The target was an RNA polymerase sigma-70 region 4 domain-containing protein from Desulfosporosinus.

Target sequence: MYDNNKIINAMEKCLNNSERTIFKARHGIESVPMTLEQLCSHFNISRDVLKSIESKVLRYLEQEEN

Starting antibody Fv, numbered sequentially along each chain: VH: QVQLVQSGAEVKKPGSSVKVSCKASGGTFRRFTISWVRQAPGQGLEWMGWIDIVFGRINYAQKFQGRVIITADESSNTAYMELNSLKSEDTAVYYCAKGQDFTPFDIDDDLDGLIDIWGQGTMVTVSS VL: DIVLTQTPLSLPVSLGDQASISCRSSQSLVSSDGNSLLHWYLQKPGQSPKLLIYKASNRASGVPDRFSGSGSGTDFTLKISRVEAEDLGVYFCSQSLDYDISTFGAGTKLELK

Modelled complex:
């Protein structure tokens, strides 16, 4: 489990503005976290869009561990 | 091969708490998703909540919100479920179960969230 | 929450019978890829549940071909062509379309008459 400071830095470094907005809403950064159903309905996205965003953040975090 | 081994059976009094452990072997624990599911005697499966260990994202079933705490410890490859303010209705077998790993970018993978590996279960008996 | 309704709740059979179990979802389980994210588990007496069928019709590894799943969207069926003693237990359907709030059907107990 990565600490919040590392997650916030990763999203700021590797996501664009629209991706950050979705990621923050899903993970409760500066807001109450949304469930998957709420997120997909609110942003009119499929769950594979969220997976793409989260994968970018994870790849960044894994690279930083080296 | 991933295996989940749970802590042993417990007998508890009403009003107390229980903390069940779920130790994983094999795989990459940080990428796991772990669900907790209980089964009262002779009853069906009741999903309690889950954790995405990568991001620490947790969601609880509404019925258990405020009484259940799900955590994970990467140093020991162990997930935990704590249930507070126990009642006799909480008598059940408690399972941890692993969903598909959180994997790096794979478009169109409909296996996300599929629960496929279950622990052996932990009997929790709540009696006065 | 996605509600799954199983019928029947109890299914008495003789060995060699065909068995059929239904699961209905309160909303469509179709993903953006066109797959129905409905799964079946078997819990034999005294055991943990085991995955039987995933994505409506795909048998998990080691599952005999007498088990078949069908359906899409909201209505799903599990069939056993010839019931054997090892098939007795409780069958659960589950959905993973909304894996943030996983849900299970109430279960169908397959038991001898």
């Amino acid at each position: 489990m990565y600490d919040n400071n590392k997650i916030i830095n990763a999203m700021e470094k590797c996501l664009n503005n629209s991706e950050r907005t979705i990621f923050k809403a899903r993970h409760g950064i500066e807001s109450v976290p949304m469930t998957l159903e709420q997120l997909c309905s609110h942003f009119n996205i499929s769950r594979d869009v969220l997976k793409s965003i989260e994968s970018k953040v994870l790849r960044y975090l894994e690279q930083e561990e080296n | 091969q991933v295996q989940l081994v749970q802590s042993g059976a417990e007998v508890k009094k009403p009003g107390s708490s229980v903390k069940v452990s779920c130790k994983a072997s094999g795989g990459t624990f940080r990428r796991f998703t772990i669900s907790w599911v209980r089964q009262a005697p002779g009853q069906g499966l009741e999903w309690m909540g889950w954790i995405d260990i990568v991001f620490g994202r947790i969601n609880y079933a509404q019925k258990f919100q405020g009484r259940v705490i799900i955590t994970a410890d990467e140093s020991s490859n162990t997930a935990y479920m704590e249930l507070n303010s126990l009642k006799s209705e909480d008598t059940a077998v408690y399972y941890c179960a692993k969903g598909q790993d959180f994997t790096p970018f794979d478009i169109d993978d409909d296996l996300d969230g599929l629960i496929d590996i279950w622990g052996q279960g932990t009997m929790v008996t709540v009696s006065s | 929450d996605i509600v799954l309704t199983q019928t029947p709740l109890s299914l008495p059979v003789s060995l060699g019978d065909q068995a059929s179990i239904s699961c209905r979802s309160s909303q469509s389980l179709v993903s953006s890829d066109g797959n129905s994210l409905l799964h079946w588990y078997l819990q034999k007496p005294g055991q943990s549940p085991k995955l039987l069928i995933y994505k409506a019709s795909n048998r998990a590894s080691g599952v005999p071909d007498r088990f078949s799943g069908s359906g899409s969207g909201t209505d799903f069926t599990l069939k056993i062509s010839r019931v054997e003693a090892e098939d007795l237990g409780v069958y659960f359907c589950s959905q993973s379309l909304d894996y943030d709030i996983s849900t299970f059907g109430a279960g169908t107990k397959l038991e001898l008459k």

Every structure and binding outcome described here was computed, and none was measured.

The first mutant, VH Arg30→Asn + VL Leu97→Gln, came out behind the starting design in the prediction. Arg30, in CDR-H1, had hydrogen-bonded to target Tyr2, rested against it and formed a salt bridge with target Glu65. The shorter, neutral Asn only grazed target Met1. Gln97 in CDR-L3 kept the backbone hydrogen bond to target Arg47, so losing the arginine seems the likelier cause.

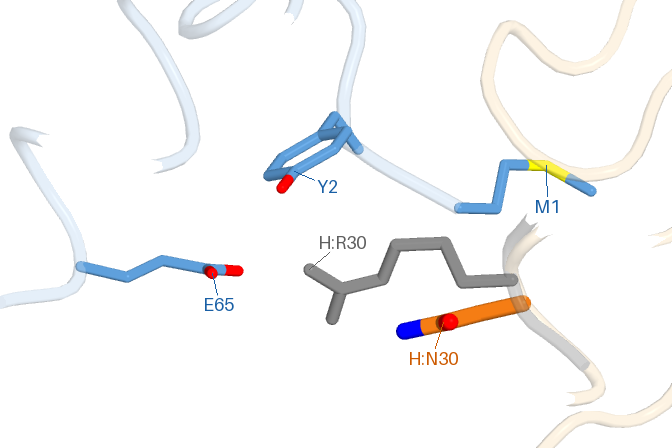
VH Arg30→Asn near target Met1, Tyr2 and Glu65, with the old side chain in gray, the new one in orange and target residues in blue. Each close-up shows one of several predicted models, with close polar atoms joined by dashes; the text goes by what most predictions agree on, which may be fewer bonds.

VH Gly56→Ile scored below the starting design. This CDR-H2 glycine had only brushed target Met1. Isoleucine packed against that residue, but nearby VH Val54 lost its backbone hydrogen bond with target Tyr2. A bulky, branched side chain may have pushed the loop out of alignment.

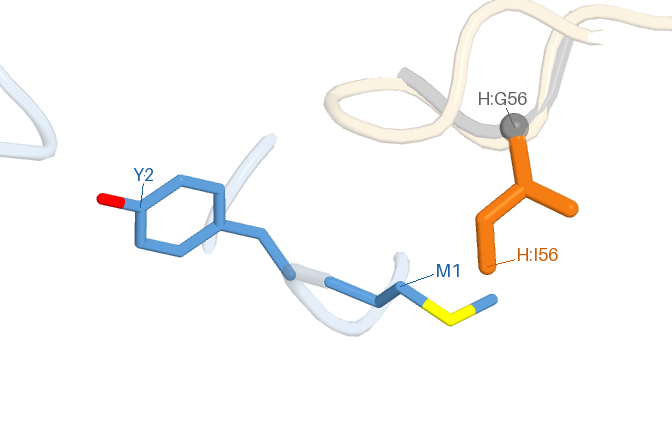
VH Gly56→Ile beside target Met1 and Tyr2.

VH Phe105→Tyr + VL Asp100→Pro was predicted to be severely damaging. Asp100, in CDR-L3, had formed a salt bridge with target Arg26 and packed against target Thr35 and Leu36. Proline, which has no charge and restricts the backbone, made only faint contact there. Position 105 in CDR-H3 stayed at the fringe, near target Arg59, which points to the proline as the main problem.

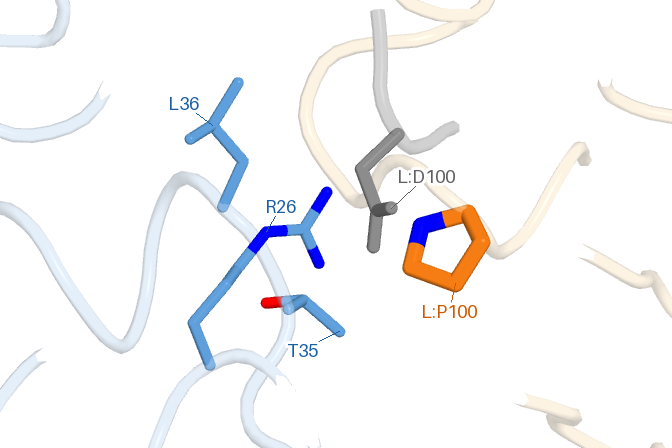
VL Asp100→Pro with target Arg26, Thr35 and Leu36.

On its own, VL Asp98→Glu came out behind in the prediction. Both versions of this CDR-L3 residue placed a negative charge near target Glu37. The extra methylene left that mismatch in place, and the contacts offer no clear explanation for the drop.

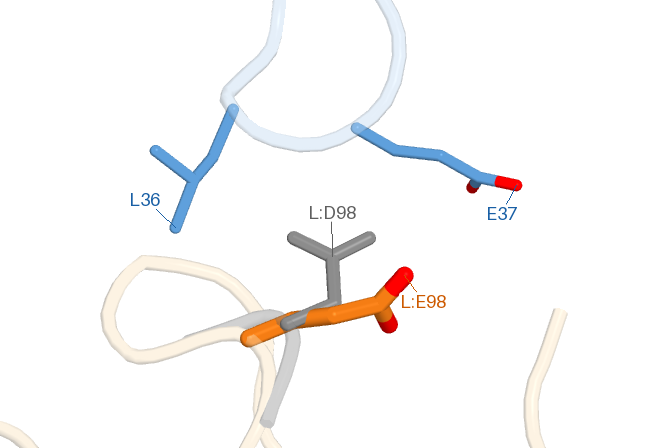
VL Asp98→Glu near target Leu36 and Glu37.

VH Phe55→Gln + VL Asp98→Asn scored far below the starting design, and the prediction could not settle on a reliable binding arrangement. Phe55, in CDR-H2, had nestled among target Ile7, Phe23, His27, Glu54 and Val57. Polar glutamine is probably a poor substitute in such a largely hydrophobic pocket, though the effects of the two edits cannot be separated.

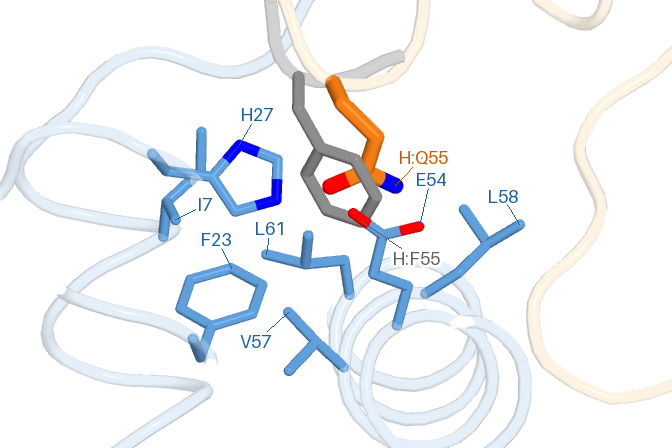
VH Phe55→Gln laid onto the earlier design's pose, among target Ile7, Phe23, His27, Glu54 and Val57.

VH Arg57→Thr + VH Phe105→Tyr came out ahead in the prediction and became the running best. Arg57, in CDR-H2, had hydrogen-bonded to the backbone of target Arg26 and Met34, but also held its positive charge close to that of Arg26. Threonine removed this repulsion, hydrogen-bonded to target His27 and packed against both His27 and target Pro33. Tyr105 settled against target Arg59, which the phenylalanine had only skimmed. Either edit, or both, could account for the gain.

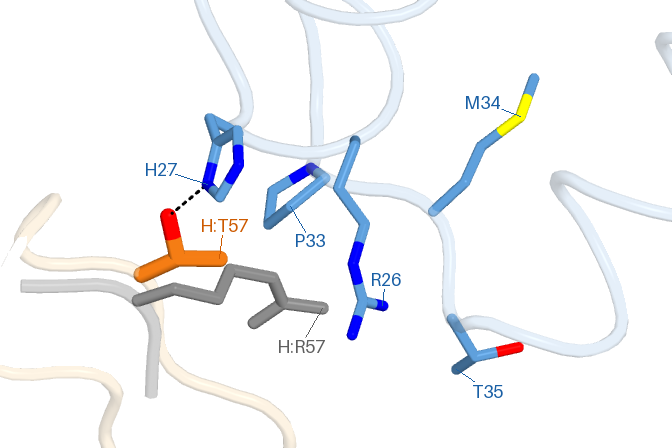
VH Arg57→Thr with target Arg26, His27, Pro33, Met34 and Thr35.

Relative to the new running best, VH Phe55→Tyr was predicted to destabilize the complex. The ring stayed in its pocket and added hydrogen bonds to the backbone of target Glu54 and Leu58, but VH Phe102 lost its packing on those same residues. Making room for the hydroxyl may have cost more than the new bonds returned.

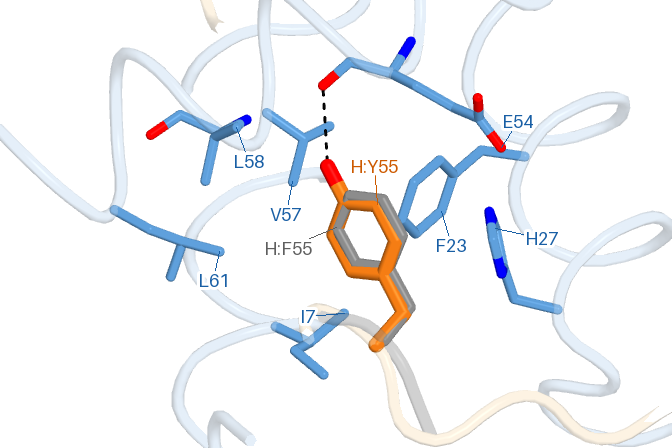
VH Phe55→Tyr among target Ile7, Phe23, His27, Glu54, Val57 and Leu58.

VH Ile107→Pro was predicted to be advantageous and was carried forward. The isoleucine had made no consistent contact, and proline only grazed target Asp48. Elsewhere in CDR-H3, however, VH Thr103 gained a hydrogen bond to target Lys51, and VH Asp109 gained one to the backbone of target Asp48. VH Phe55 also regained its packing against target Ile7. Proline probably helped indirectly, by favoring a loop shape that presented its neighbors well.

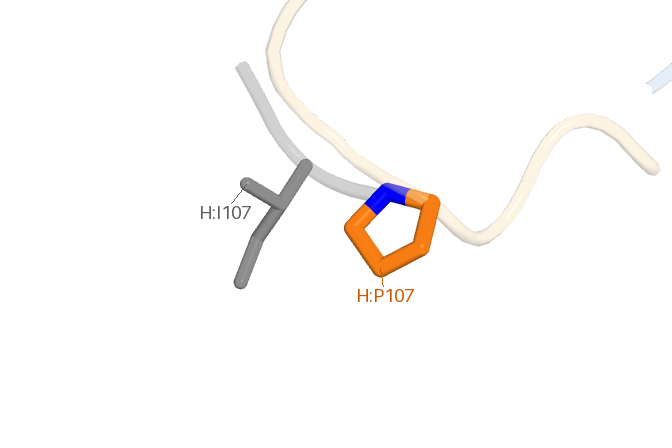
VH Ile107→Pro, with no target residue close enough to be drawn.

VH Phe102→Ile + VL Tyr99→Phe fell far behind the running best in the prediction. Phe102 had lain across target Lys51, Glu54 and Leu58, whereas isoleucine scarcely reached Leu58. Neighboring CDR-H3 residues also lost hydrogen bonds to target Lys51 and Ser55. In CDR-L3, Phe99 preserved the packing on target Leu36 and Arg47. This suggests that the branched isoleucine unsettled CDR-H3, although a cost from the missing tyrosine hydroxyl cannot be excluded.

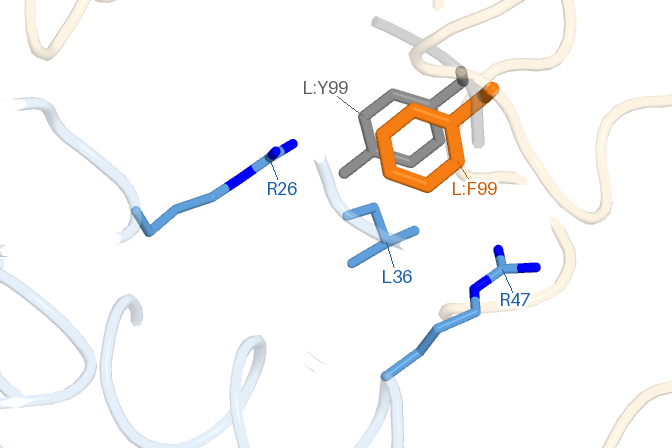
VL Tyr99→Phe with target Arg26, Leu36 and Arg47.

VH Pro107→Asn + VL Tyr99→Trp scored below the running best. The larger tryptophan kept contact with target Leu36 but lost target Arg47. Asn107 only brushed target Lys51, and the hydrogen bonds from VH Thr103 to Lys51 and from VH Pro104 to target Ser55 disappeared. A looser loop and an ill-fitting ring are both plausible causes.

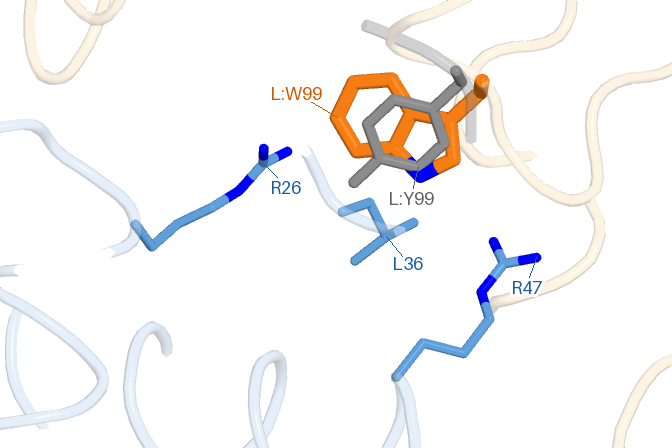
VL Tyr99→Trp with target Arg26, Leu36 and Arg47.

VH Thr33→Asp + VL Asp98→Glu was predicted to stabilize the complex, and both edits joined the running best. Neither residue at position 33, in CDR-H1, made lasting contact with the target. Asp98 had by now acquired hydrogen bonds to target Thr35 and the backbone of target Leu36 and Glu37. Glu98 gave these up and stayed against the like-charged Glu37, while VL Asp100 gained packing on target Arg26 and Leu36. The contacts do not readily explain the improvement. Since Glu98 alone had scored lower earlier, Asp33 or the changed background may have made the difference.

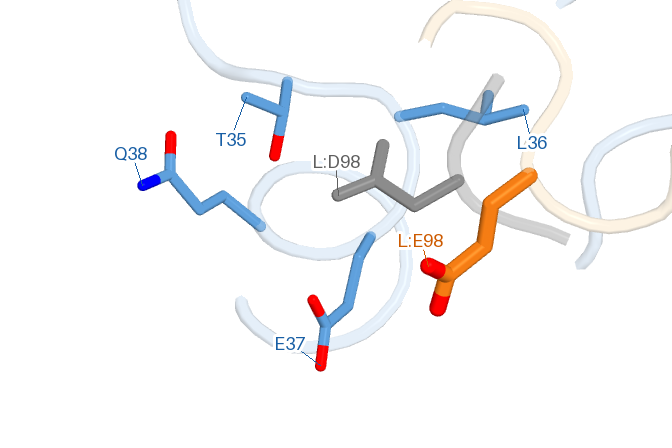
VL Asp98→Glu beside target Thr35, Leu36, Glu37 and Gln38.

VH Val54→Thr + VL Ser32→Asp scored about level with the running best and was not kept. Thr54 retained the backbone bond and packing with target Tyr2 but lost valine's contact with target Leu58. In CDR-L1, Asp32 turned a glancing contact with target Ser46 into a hydrogen bond and closer packing, while bringing negative charge near target Asp48. The gains and losses may have cancelled.

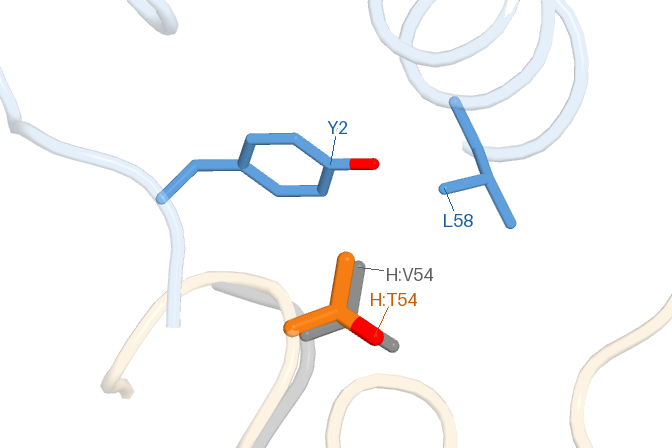
VH Val54→Thr with target Tyr2 and Leu58.

The prediction put VL Asp100→Glu behind the running best. Glutamate kept the salt bridge with target Arg26 and the hydrogen bond to the backbone of target Leu36, but no longer packed against either residue. With the charge unchanged, the shorter aspartate appears simply to have fitted more snugly.

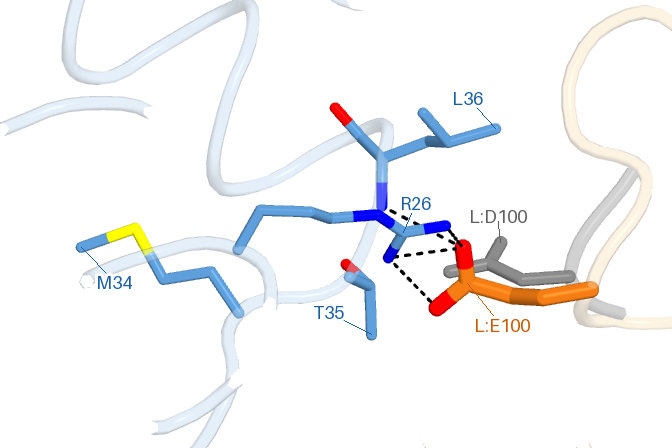
VL Asp100→Glu near target Arg26, Met34, Thr35 and Leu36.

VH Val54→Pro + VH Phe55→Lys was predicted to destabilize the complex greatly. Pro54 held on to target Tyr2 but lost target Leu58. Lys55 still touched target Phe23 and His27, yet gave up the ring's contacts with target Ile7, Glu54 and Val57. A flexible, charged chain in this pocket is a likely culprit, though the proline may have contributed.

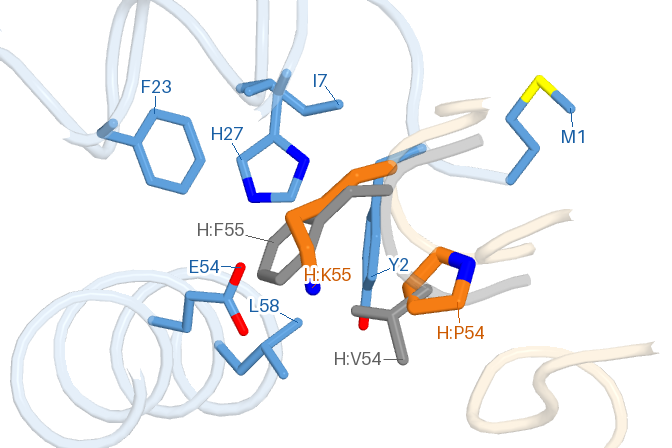
VH Val54→Pro + VH Phe55→Lys among target Tyr2, Ile7, Phe23, His27, Glu54 and Leu58.

VH Ile53→Asp scored far below the running best. This CDR-H2 isoleucine had hardly touched target Met1, and aspartate gained a backbone hydrogen bond there. However, VH Arg30 lost its hold on target Tyr2 and Glu65. The isoleucine may have supported the neighboring loop, or the new negative charge may have drawn Arg30 away from the target.

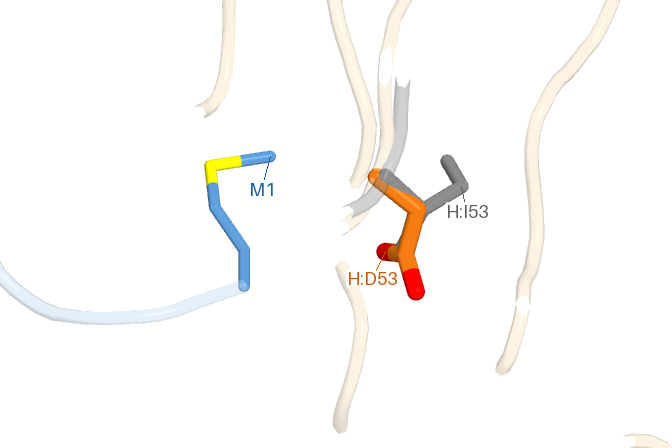
VH Ile53→Asp beside target Met1.

VH Gly56→Ala was predicted to be tolerated, with no clear gain, so glycine stayed. Alanine packed against target Met1 where glycine had only brushed it, while VH Pro104 lost its backbone bond to target Ser55. Unlike isoleucine, alanine spared the backbone pairing with target Tyr2, which suggests that a small side chain fits here.

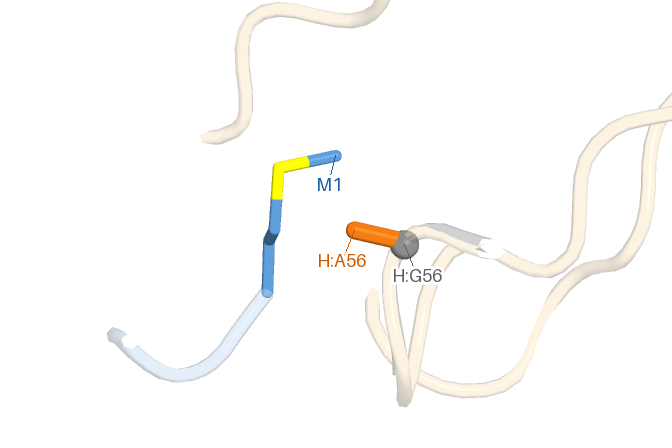
VH Gly56→Ala beside target Met1.

VH Phe102→Lys + VL Ser32→Asn came out roughly even in the prediction, leaving the running best unchanged. Lys102 traded broad packing on target Lys51, Glu54, Ser55 and Leu58 for a salt bridge with Glu54. Asn32 hydrogen-bonded to target Ser46 and Asp48, which serine had only skimmed. These polar gains may have offset the loss of the ring and of CDR-H3 hydrogen bonds to target Lys51 and Ser55.

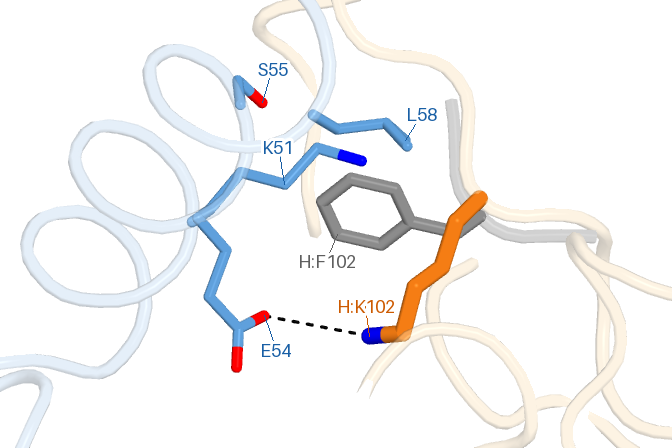
VH Phe102→Lys with target Lys51, Glu54, Ser55 and Leu58.

VH Thr57→Ser was predicted to be damaging. Serine kept the hydrogen bond to target His27 but lost the packing against it, and CDR-H3 shed backbone bonds to target Lys51 and Ser55. Threonine's methyl group therefore seems to have provided a fit that the hydroxyl alone could not.

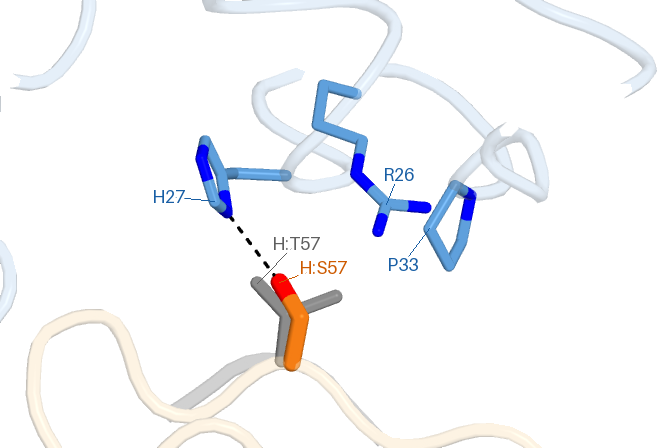
VH Thr57→Ser near target Arg26, His27 and Pro33.

The best design overall carried VH Thr33→Asp + VH Arg57→Thr + VH Phe105→Tyr + VH Ile107→Pro + VL Asp98→Glu. It came out far ahead of the starting design in the prediction, with a confidently modelled interface.

Final sequence: VH: QVQLVQSGAEVKKPGSSVKVSCKASGGTFRRFDISWVRQAPGQGLEWMGWIDIVFGTINYAQKFQGRVIITADESSNTAYMELNSLKSEDTAVYYCAKGQDFTPYDPDDDLDGLIDIWGQGTMVTVSS VL: DIVLTQTPLSLPVSLGDQASISCRSSQSLVSSDGNSLLHWYLQKPGQSPKLLIYKASNRASGVPDRFSGSGSGTDFTLKISRVEAEDLGVYFCSQSLEYDISTFGAGTKLELK

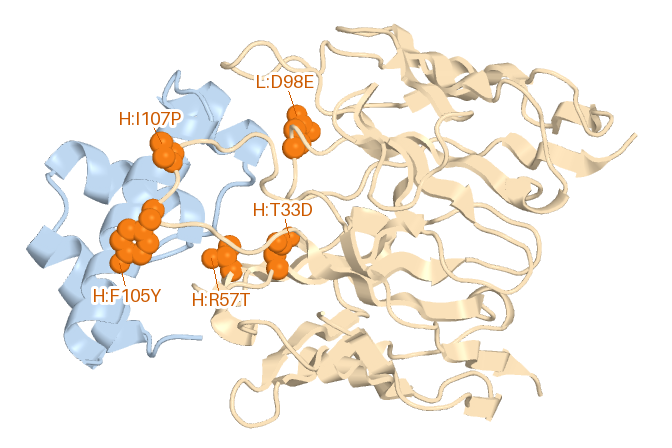
The final complex, with the target in pale blue, the binder in pale orange and side chains that differ from the start as orange spheres.

Against this target, the predictions favor a binder that fills the pocket around target Ile7, Phe23, His27 and Val57 with phenylalanine at VH 55. Around that anchor, they prefer hydrophobic isoleucine at VH 53, glycine or alanine at VH 56, and threonine at VH 57 to both bond and pack with target His27. VH Arg30 and the backbone of VH 54 hold target Tyr2, while VH Arg30 and Arg31 pair with target Glu65 and Glu62, respectively.

Along the target helix from Arg47 to Glu62, the favored CDR-H3 has proline at VH 107, apparently for shape, and acidic VH Asp109 and Asp112 to meet target Arg47 and Lys51. VH Phe102 and Tyr105 supply packing, although lysine at 102 was tolerated alongside another edit. In CDR-L3, the predictions favor VL Tyr99 against target Leu36 and Arg47, and a short acid, VL Asp100, against target Arg26. VH Asp33 and VL Glu98 have support only as a pair.

The changes to avoid, by these predictions, are added polarity or charge at VH 55, an acid at VH 53, bulk at VH 56, trimming VH Thr57 to serine, and lengthening or removing the acid at VL 100. Isoleucine at VH 102 and tryptophan at VL 99 also deserve caution, though neither was tested alone.